The target is the DUF995 domain-containing protein from Phyllobacteriaceae, and the sequence shown may be only one domain of it.

Target sequence: MKTSYTNQETSGHGRFHGWFRGVSCILAGLVLSSGQVWATEQTVVPQNARVMTGVELYTLYRDKSWRWADGAGLMQDDGRTFKAVAGSGASTTWAEGRWIVTDSGKLCFKAAWHTQAGTFPDKTCFSHKTHDGTVYQKKEPSGDWYVFKNAEPTDDDEFNKLVREDLVSAELEAMQDPPQDKHVQ

Starting binder: QDDDLRVSLDLEYLDDDDGDEYIVYFTVEYGGERYLYILQLSEEQFESVDENEDNPVEVYLEYKKYLR

Both the structures and the outcomes described here were computed, not measured: each effect was estimated by comparing how a structure prediction model scored the interface with and without the change.

## E12W

Flagging E12W: predicted to bind much more loosely than the parent, which is the best design so far and here the starting binder. E12 sat on the binder's first strand, where it formed salt bridges with the target's R80 and R98 and packed on the target's I100. W12 packed on R98, I100 and K110 of the target, but it carried no charge to pair with the arginines. The binder also shifted, and Y13 lost the hydrogen bond from its backbone to the target's K110. The likely reason is the missing negative charge, which the larger surface did not repay. The parent was kept.

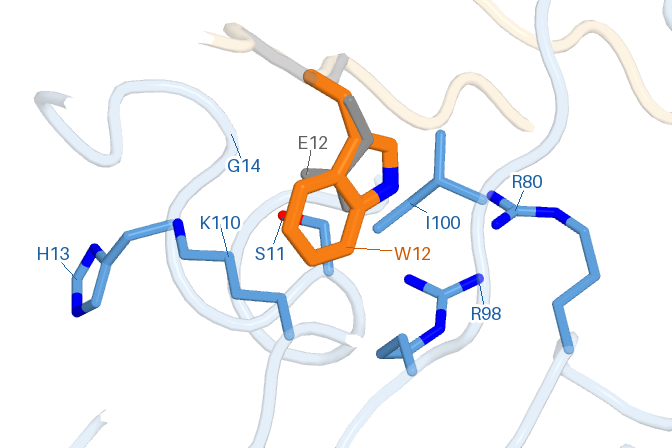
E12W, with the old binder laid onto the new pose: the old side chain is gray, the new one orange, and target residues including R80, R98, I100 and K110 are blue. Dashes in these pictures mark polar contacts in a single prediction; the text follows the consensus of the predictions, so the two can differ.

## D16E with Y25N

It was through D16E and Y25N that the binder was modified, and its predicted affinity for the target fell sharply. D16, in the loop after strand 1, had formed a salt bridge with the target's K106. Y25, on strand 2, had packed on the target's R80, while its side chain hydrogen-bonded to the backbone of V101. With both swaps in place, the model could not settle on a reliable placement for the binder. D16E kept the negative charge, whereas Y25N gave up an aromatic ring, so the second looks the likelier culprit, though this pair alone cannot show it. The parent was unchanged.

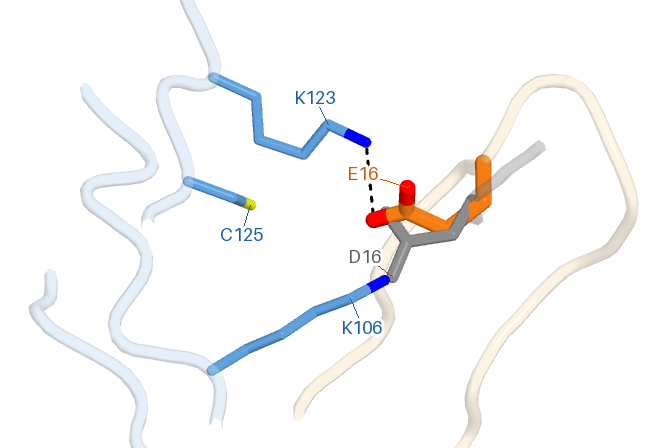
D16E, shown with the target's K106, K123 and C125.

## D10A with E12N

The D10A and E12N variant was predicted to engage the target far less strongly than the parent did. D10 and E12 lie on strand 1, and each had formed salt bridges with the target's R80 and R98. Alanine and asparagine carry no charge, and no dependable pose was found for the altered binder. The loss probably reflects two arginines left without their acidic partners. Because the swaps were made together, their separate shares remain unknown. The parent stayed in place.

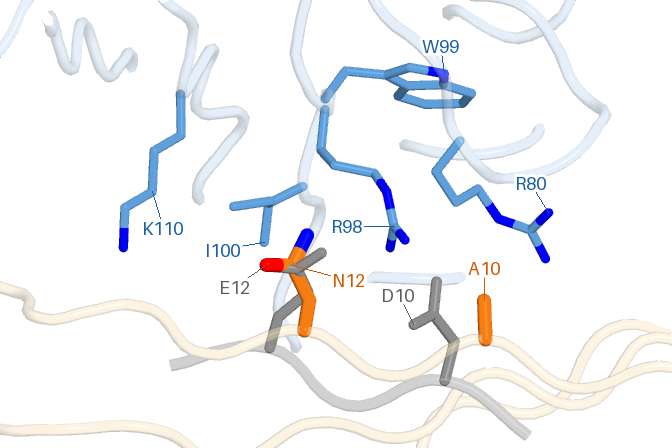
D10A and E12N, shown with the target's R80, R98, W99, I100 and K110.

## D15P with K65P

The binder was altered by D15P and K65P, and its predicted grip on the target was thereby loosened. D15, in the loop after strand 1, used its backbone to hydrogen-bond to the target's K123, and P15 was modelled with that bond still present. K65, on the binder's second helix, had no steady contact with the target before or after. The pose moved, bringing L14 against K123 and Y66 against V55, yet these new contacts did not accompany a gain. The contacts do not explain the loss. Proline often disturbs helices, so K65P may have strained the binder itself, but the pair leaves that open. The parent was retained.

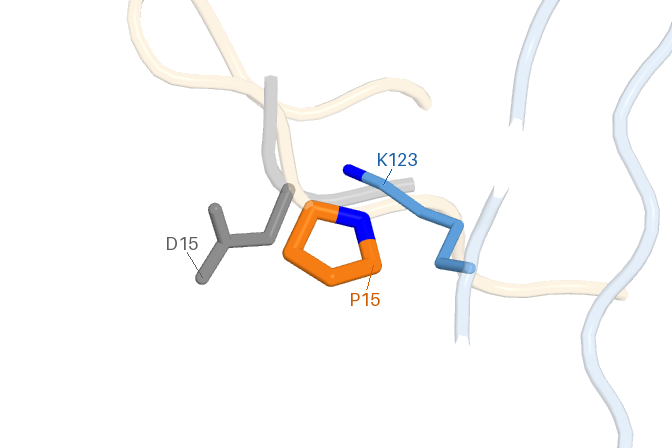
D15P, shown with the target's K123.

## D18E with Y25I

Predicted binding after D18E and Y25I was much worse than that of the parent. D18, in the loop between strands 1 and 2, had made no steady contact with the target, and glutamate kept its charge. Y25 had more to lose: its packing on the target's R80 and its side-chain hydrogen bond to the backbone of V101. Isoleucine is hydrophobic but has neither a ring nor a hydroxyl. The model gave no trustworthy pose, and the loss of tyrosine's mixed character is a reasonable, though unisolated, explanation. The parent did not change.

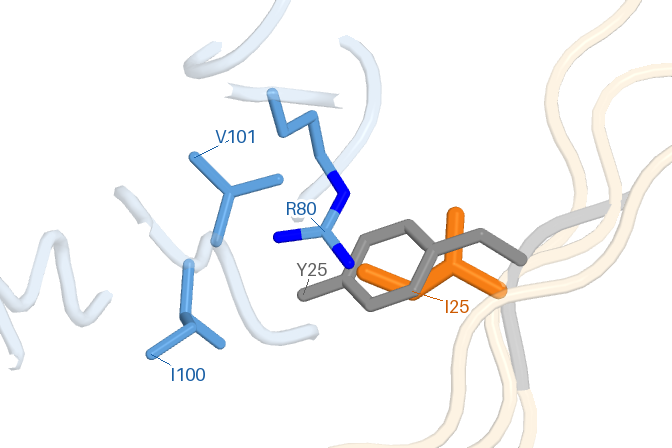
Y25I, shown with the target's R80, I100 and V101.

## Y13F with R34Q

Flagging Y13F and R34Q: predicted to be practically indistinguishable from the parent. Y13, on strand 1, met the target's K110 through a backbone hydrogen bond, and F13 kept it. R34, on strand 3, had formed a salt bridge with the target's D77 while lying close to R62, another positive charge. Q34 made no steady contact. Perhaps the attraction to D77 and the repulsion from R62 had largely offset each other, so that removing both cost little. With no predicted gain, the parent was kept.

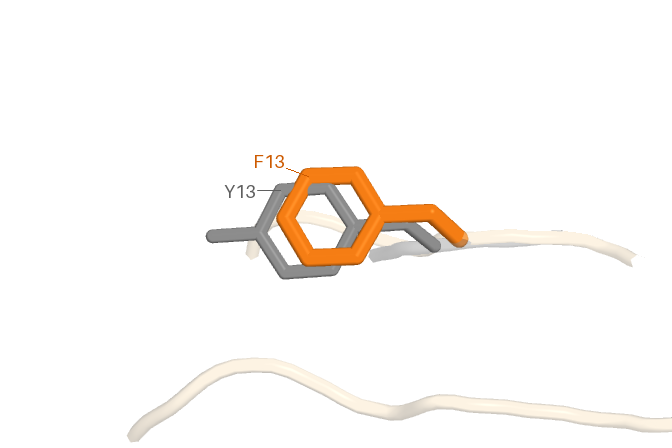
Y13F, with no target residue close enough to be drawn.

## Y25E with I38V

It was through Y25E and I38V that the binder was modified, and its predicted affinity for the target dropped steeply. Y25 had packed on the target's R80 and hydrogen-bonded through its side chain to the backbone of V101. I38, on strand 3, had packed on the target's G54 and V55. Glutamate could in principle attract R80, but it lacks the aromatic ring, and valine is a slightly smaller version of isoleucine. No confident placement emerged. Losing the ring may have mattered more than adding a charge, but the pair does not separate the effects. The parent remained as it was.

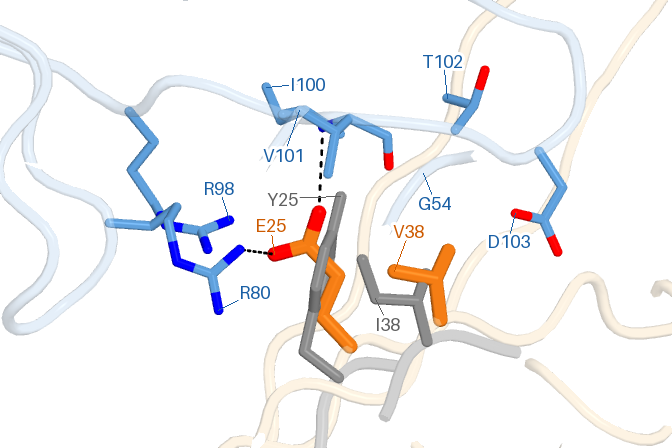
Y25E and I38V, shown with target residues including G54, R80, R98, V101 and D103.

## R34H

The R34H variant was predicted to engage the target about as strongly as the parent did. R34's salt bridge with the target's D77 disappeared, and so did its uneasy closeness to R62. H34 made no steady contact in their place. As with R34Q, an attraction and a repulsion went together, which may be why the balance barely moved. This time the swap stood alone, so the tolerance can be assigned to position 34 itself. The parent was carried on unchanged.

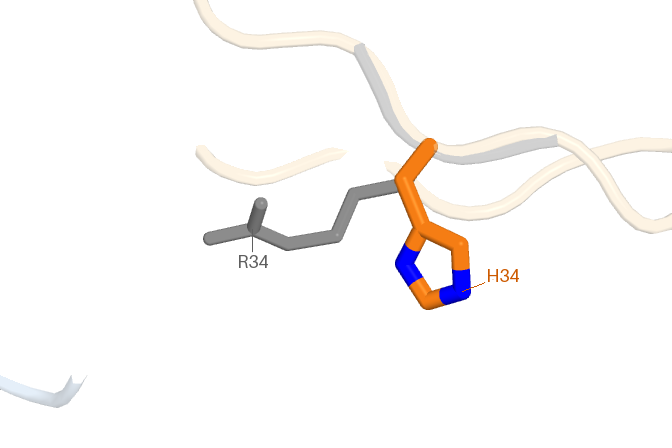
R34H, with the old binder laid onto the new pose and no target residue close enough to be drawn.

## E12W with I23L

The binder was altered by E12W and I23L, and its predicted grip on the target was thereby greatly loosened. W12 again packed on the target's R98, I100 and K110 in place of E12's salt bridges with R80 and R98. On strand 2, L23 packed on the target's T102 just as I23 had. Elsewhere, L14 lost its packing on I100 and Q40 its packing on D103. E12W alone had already been predicted to do severe harm, so the missing charge is enough to account for the result. What I23L added cannot be read from this pair. The parent held.

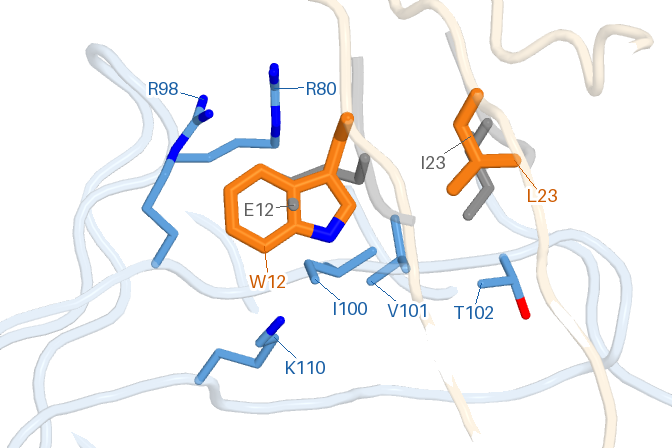
E12W and I23L, shown with the target's R80, R98, I100, V101, T102 and K110.

## Y25N

Predicted binding after Y25N was far worse than that of the parent. This was the same swap that had earlier accompanied D16E, now made alone. Tyrosine's packing on the target's R80 and its side-chain hydrogen bond to the backbone of V101 were both put at risk, and the model again found no reliable pose. Asparagine is polar but small and has no ring, which suggests that polarity alone could not replace tyrosine here. The swap was sufficient by itself to cause a large predicted loss. The parent was kept.

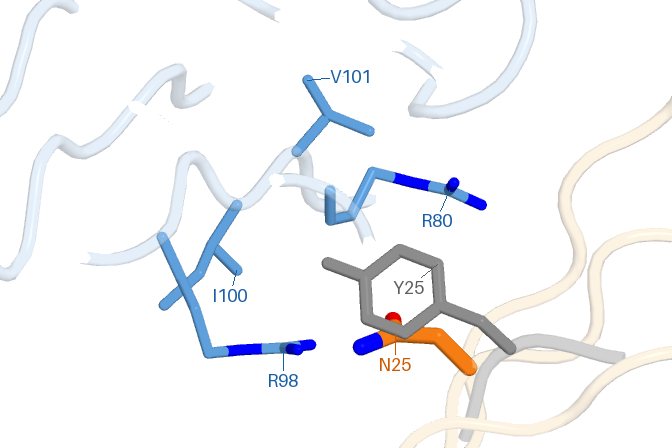
Y25N, shown with the target's R80, R98, I100 and V101.

## E21V

Flagging E21V: probably indistinguishable from the parent, by prediction. E21, on strand 2, had hydrogen-bonded to the target's S104 and formed a salt bridge with K106. V21 made no steady contact. The pose shifted: L14 moved from I100 to K123, I23 lost its packing on T102, and Q40 exchanged its packing on D103 for a side-chain hydrogen bond to that residue's backbone. The new contacts may have compensated for the old ones. The parent stayed.

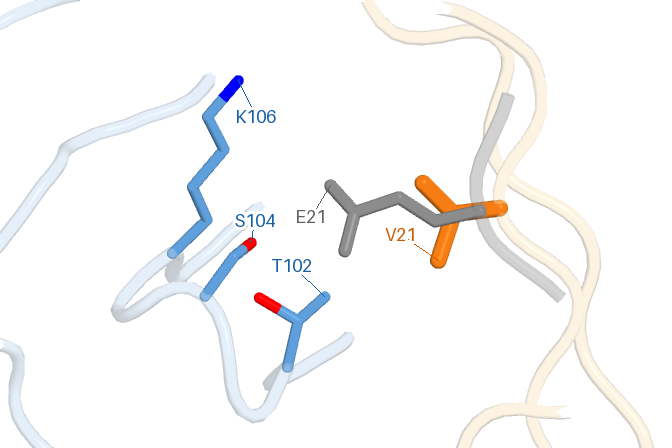
E21V, shown with the target's T102, S104 and K106.

## I23V with I38M

It was through I23V and I38M that the binder was modified, and its predicted affinity for the target fell. V23, one carbon shorter than isoleucine, kept only a marginal contact with the target's T102. M38 still packed on G54 but exchanged V55 for V101 and T102 as the pose shifted. R34 also moved away from the like charge of R62, which did not rescue the variant. Poorer filling of the hydrophobic contact is a plausible cause, but the blame cannot be divided between the swaps. The parent was retained.

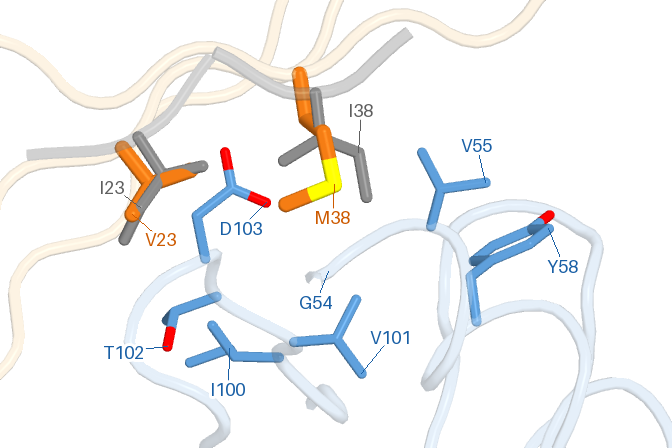
I23V and I38M, shown with target residues including G54, V55, Y58, V101 and T102.

## L36I with Q40N

The L36I and Q40N variant was predicted to engage the target more strongly than the parent did. Both positions are on strand 3. I36 packed on the target's Y58, as L36 had. N40 kept the packing on D103 and added a side-chain hydrogen bond to that residue's backbone. Nearby, I38 also came to pack on Y58. The added hydrogen bond and hydrophobic contact may both have helped, but neither swap can claim the gain alone. This variant became the new parent, carrying I36 and N40 forward.

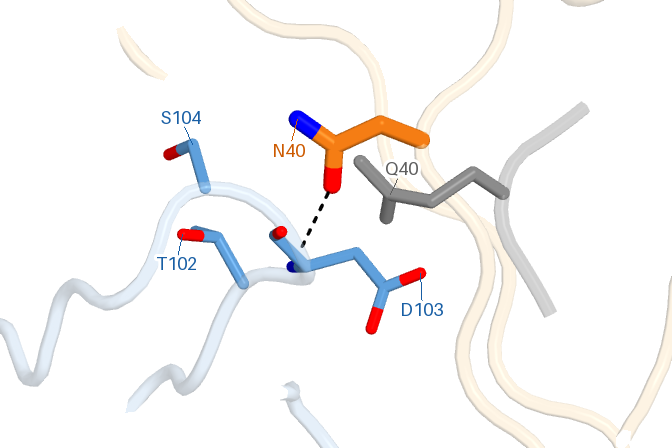
Q40N, shown with the target's T102, D103 and S104.

## E12L with Y25F

The binder was altered by E12L and Y25F, and its predicted grip on the target was thereby loosened severely. In the new parent, E12 still formed salt bridges with the target's R80 and R98, and Y25 packed on R80 and V101 while its side chain hydrogen-bonded to V101's backbone. Leucine removed the charge, and phenylalanine kept the ring but removed the hydroxyl. No dependable pose resulted. The lost polar interactions are the likely reason, with their shares unresolved. The parent, with I36 and N40, was unchanged.

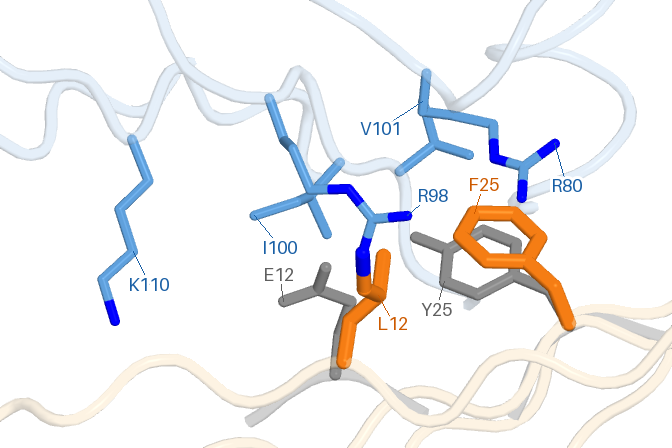
E12L and Y25F, shown with the target's R80, R98, I100, V101 and K110.

## D16L

Predicted binding after D16L was better than that of the parent. In that parent, D16 had formed salt bridges with the target's K106 and K123. L16 gave these up and packed on the same two lysines instead. Lysine has a long carbon chain beneath its charge, so leucine may have gained more from covering that greasy stretch than aspartate had from the charges. The swap was made alone, so the gain belongs to it. D16L joined L36I and Q40N in the new parent.

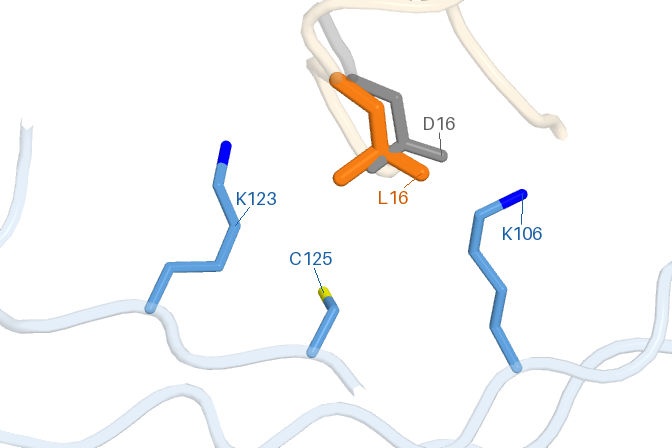
D16L, shown with the target's K106, K123 and C125.

## D17Y

Flagging D17Y: predicted to be roughly level with the parent. D17, in the loop beside L16, had packed on the target's P141, and Y17 did the same. Tyrosine offers a larger, aromatic surface, but the contact listed was no different, which may be why little changed. The parent kept D17.

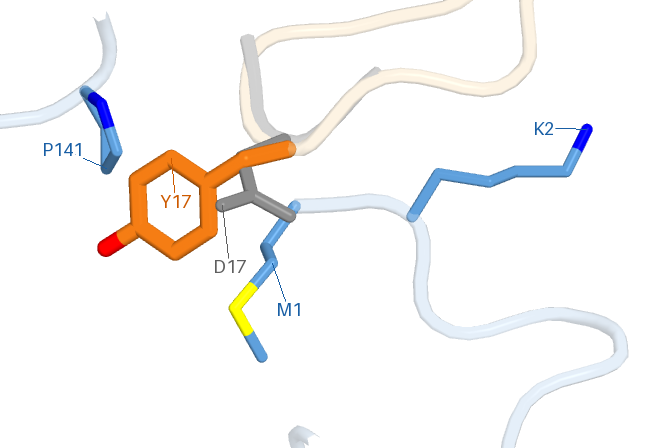
D17Y, with the old binder laid onto the new pose, shown with the target's M1, K2 and P141.

## The final design

The best design carried D16L, L36I and Q40N, and was predicted to bind far better than the starting binder.

Final binder: QDDDLRVSLDLEYLDLDDGDEYIVYFTVEYGGERYIYILNLSEEQFESVDENEDNPVEVYLEYKKYLR

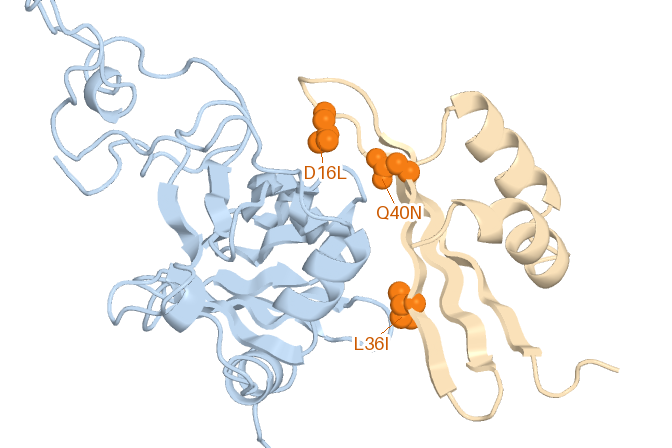
The whole final complex, with the target pale blue, the binder pale orange, and the side chains changed from the start, L16, I36 and N40, as orange spheres.

## What this target wants from a binder

The predictions favor an acidic strand 1 facing the target's R80 and R98. Glutamate at position 12 is the clearest need: tryptophan alone was costly, and asparagine and leucine failed in company. Aspartate at 10 probably helps too, though it was tested only alongside E12N.

Position 25 favors tyrosine, which offers both a ring and a hydroxyl to R80 and V101. Asparagine alone was very costly, and isoleucine, glutamate and phenylalanine all appeared in failing pairs.

Charge is not wanted everywhere. Near K106 and K123, leucine at 16 was predicted to beat aspartate. On strand 3, isoleucine at 36 and asparagine at 40 improved the design together, against Y58 and D103. Isoleucines at 23 and 38 are best kept, since their replacements came only in losing pairs, though none was tested alone.

Positions 17, 21 and 34 tolerated the swaps tried, so they are freer places to vary. The things to avoid are uncharged residues at 12, loss of tyrosine at 25 and, more tentatively, prolines at 15 and 65 together.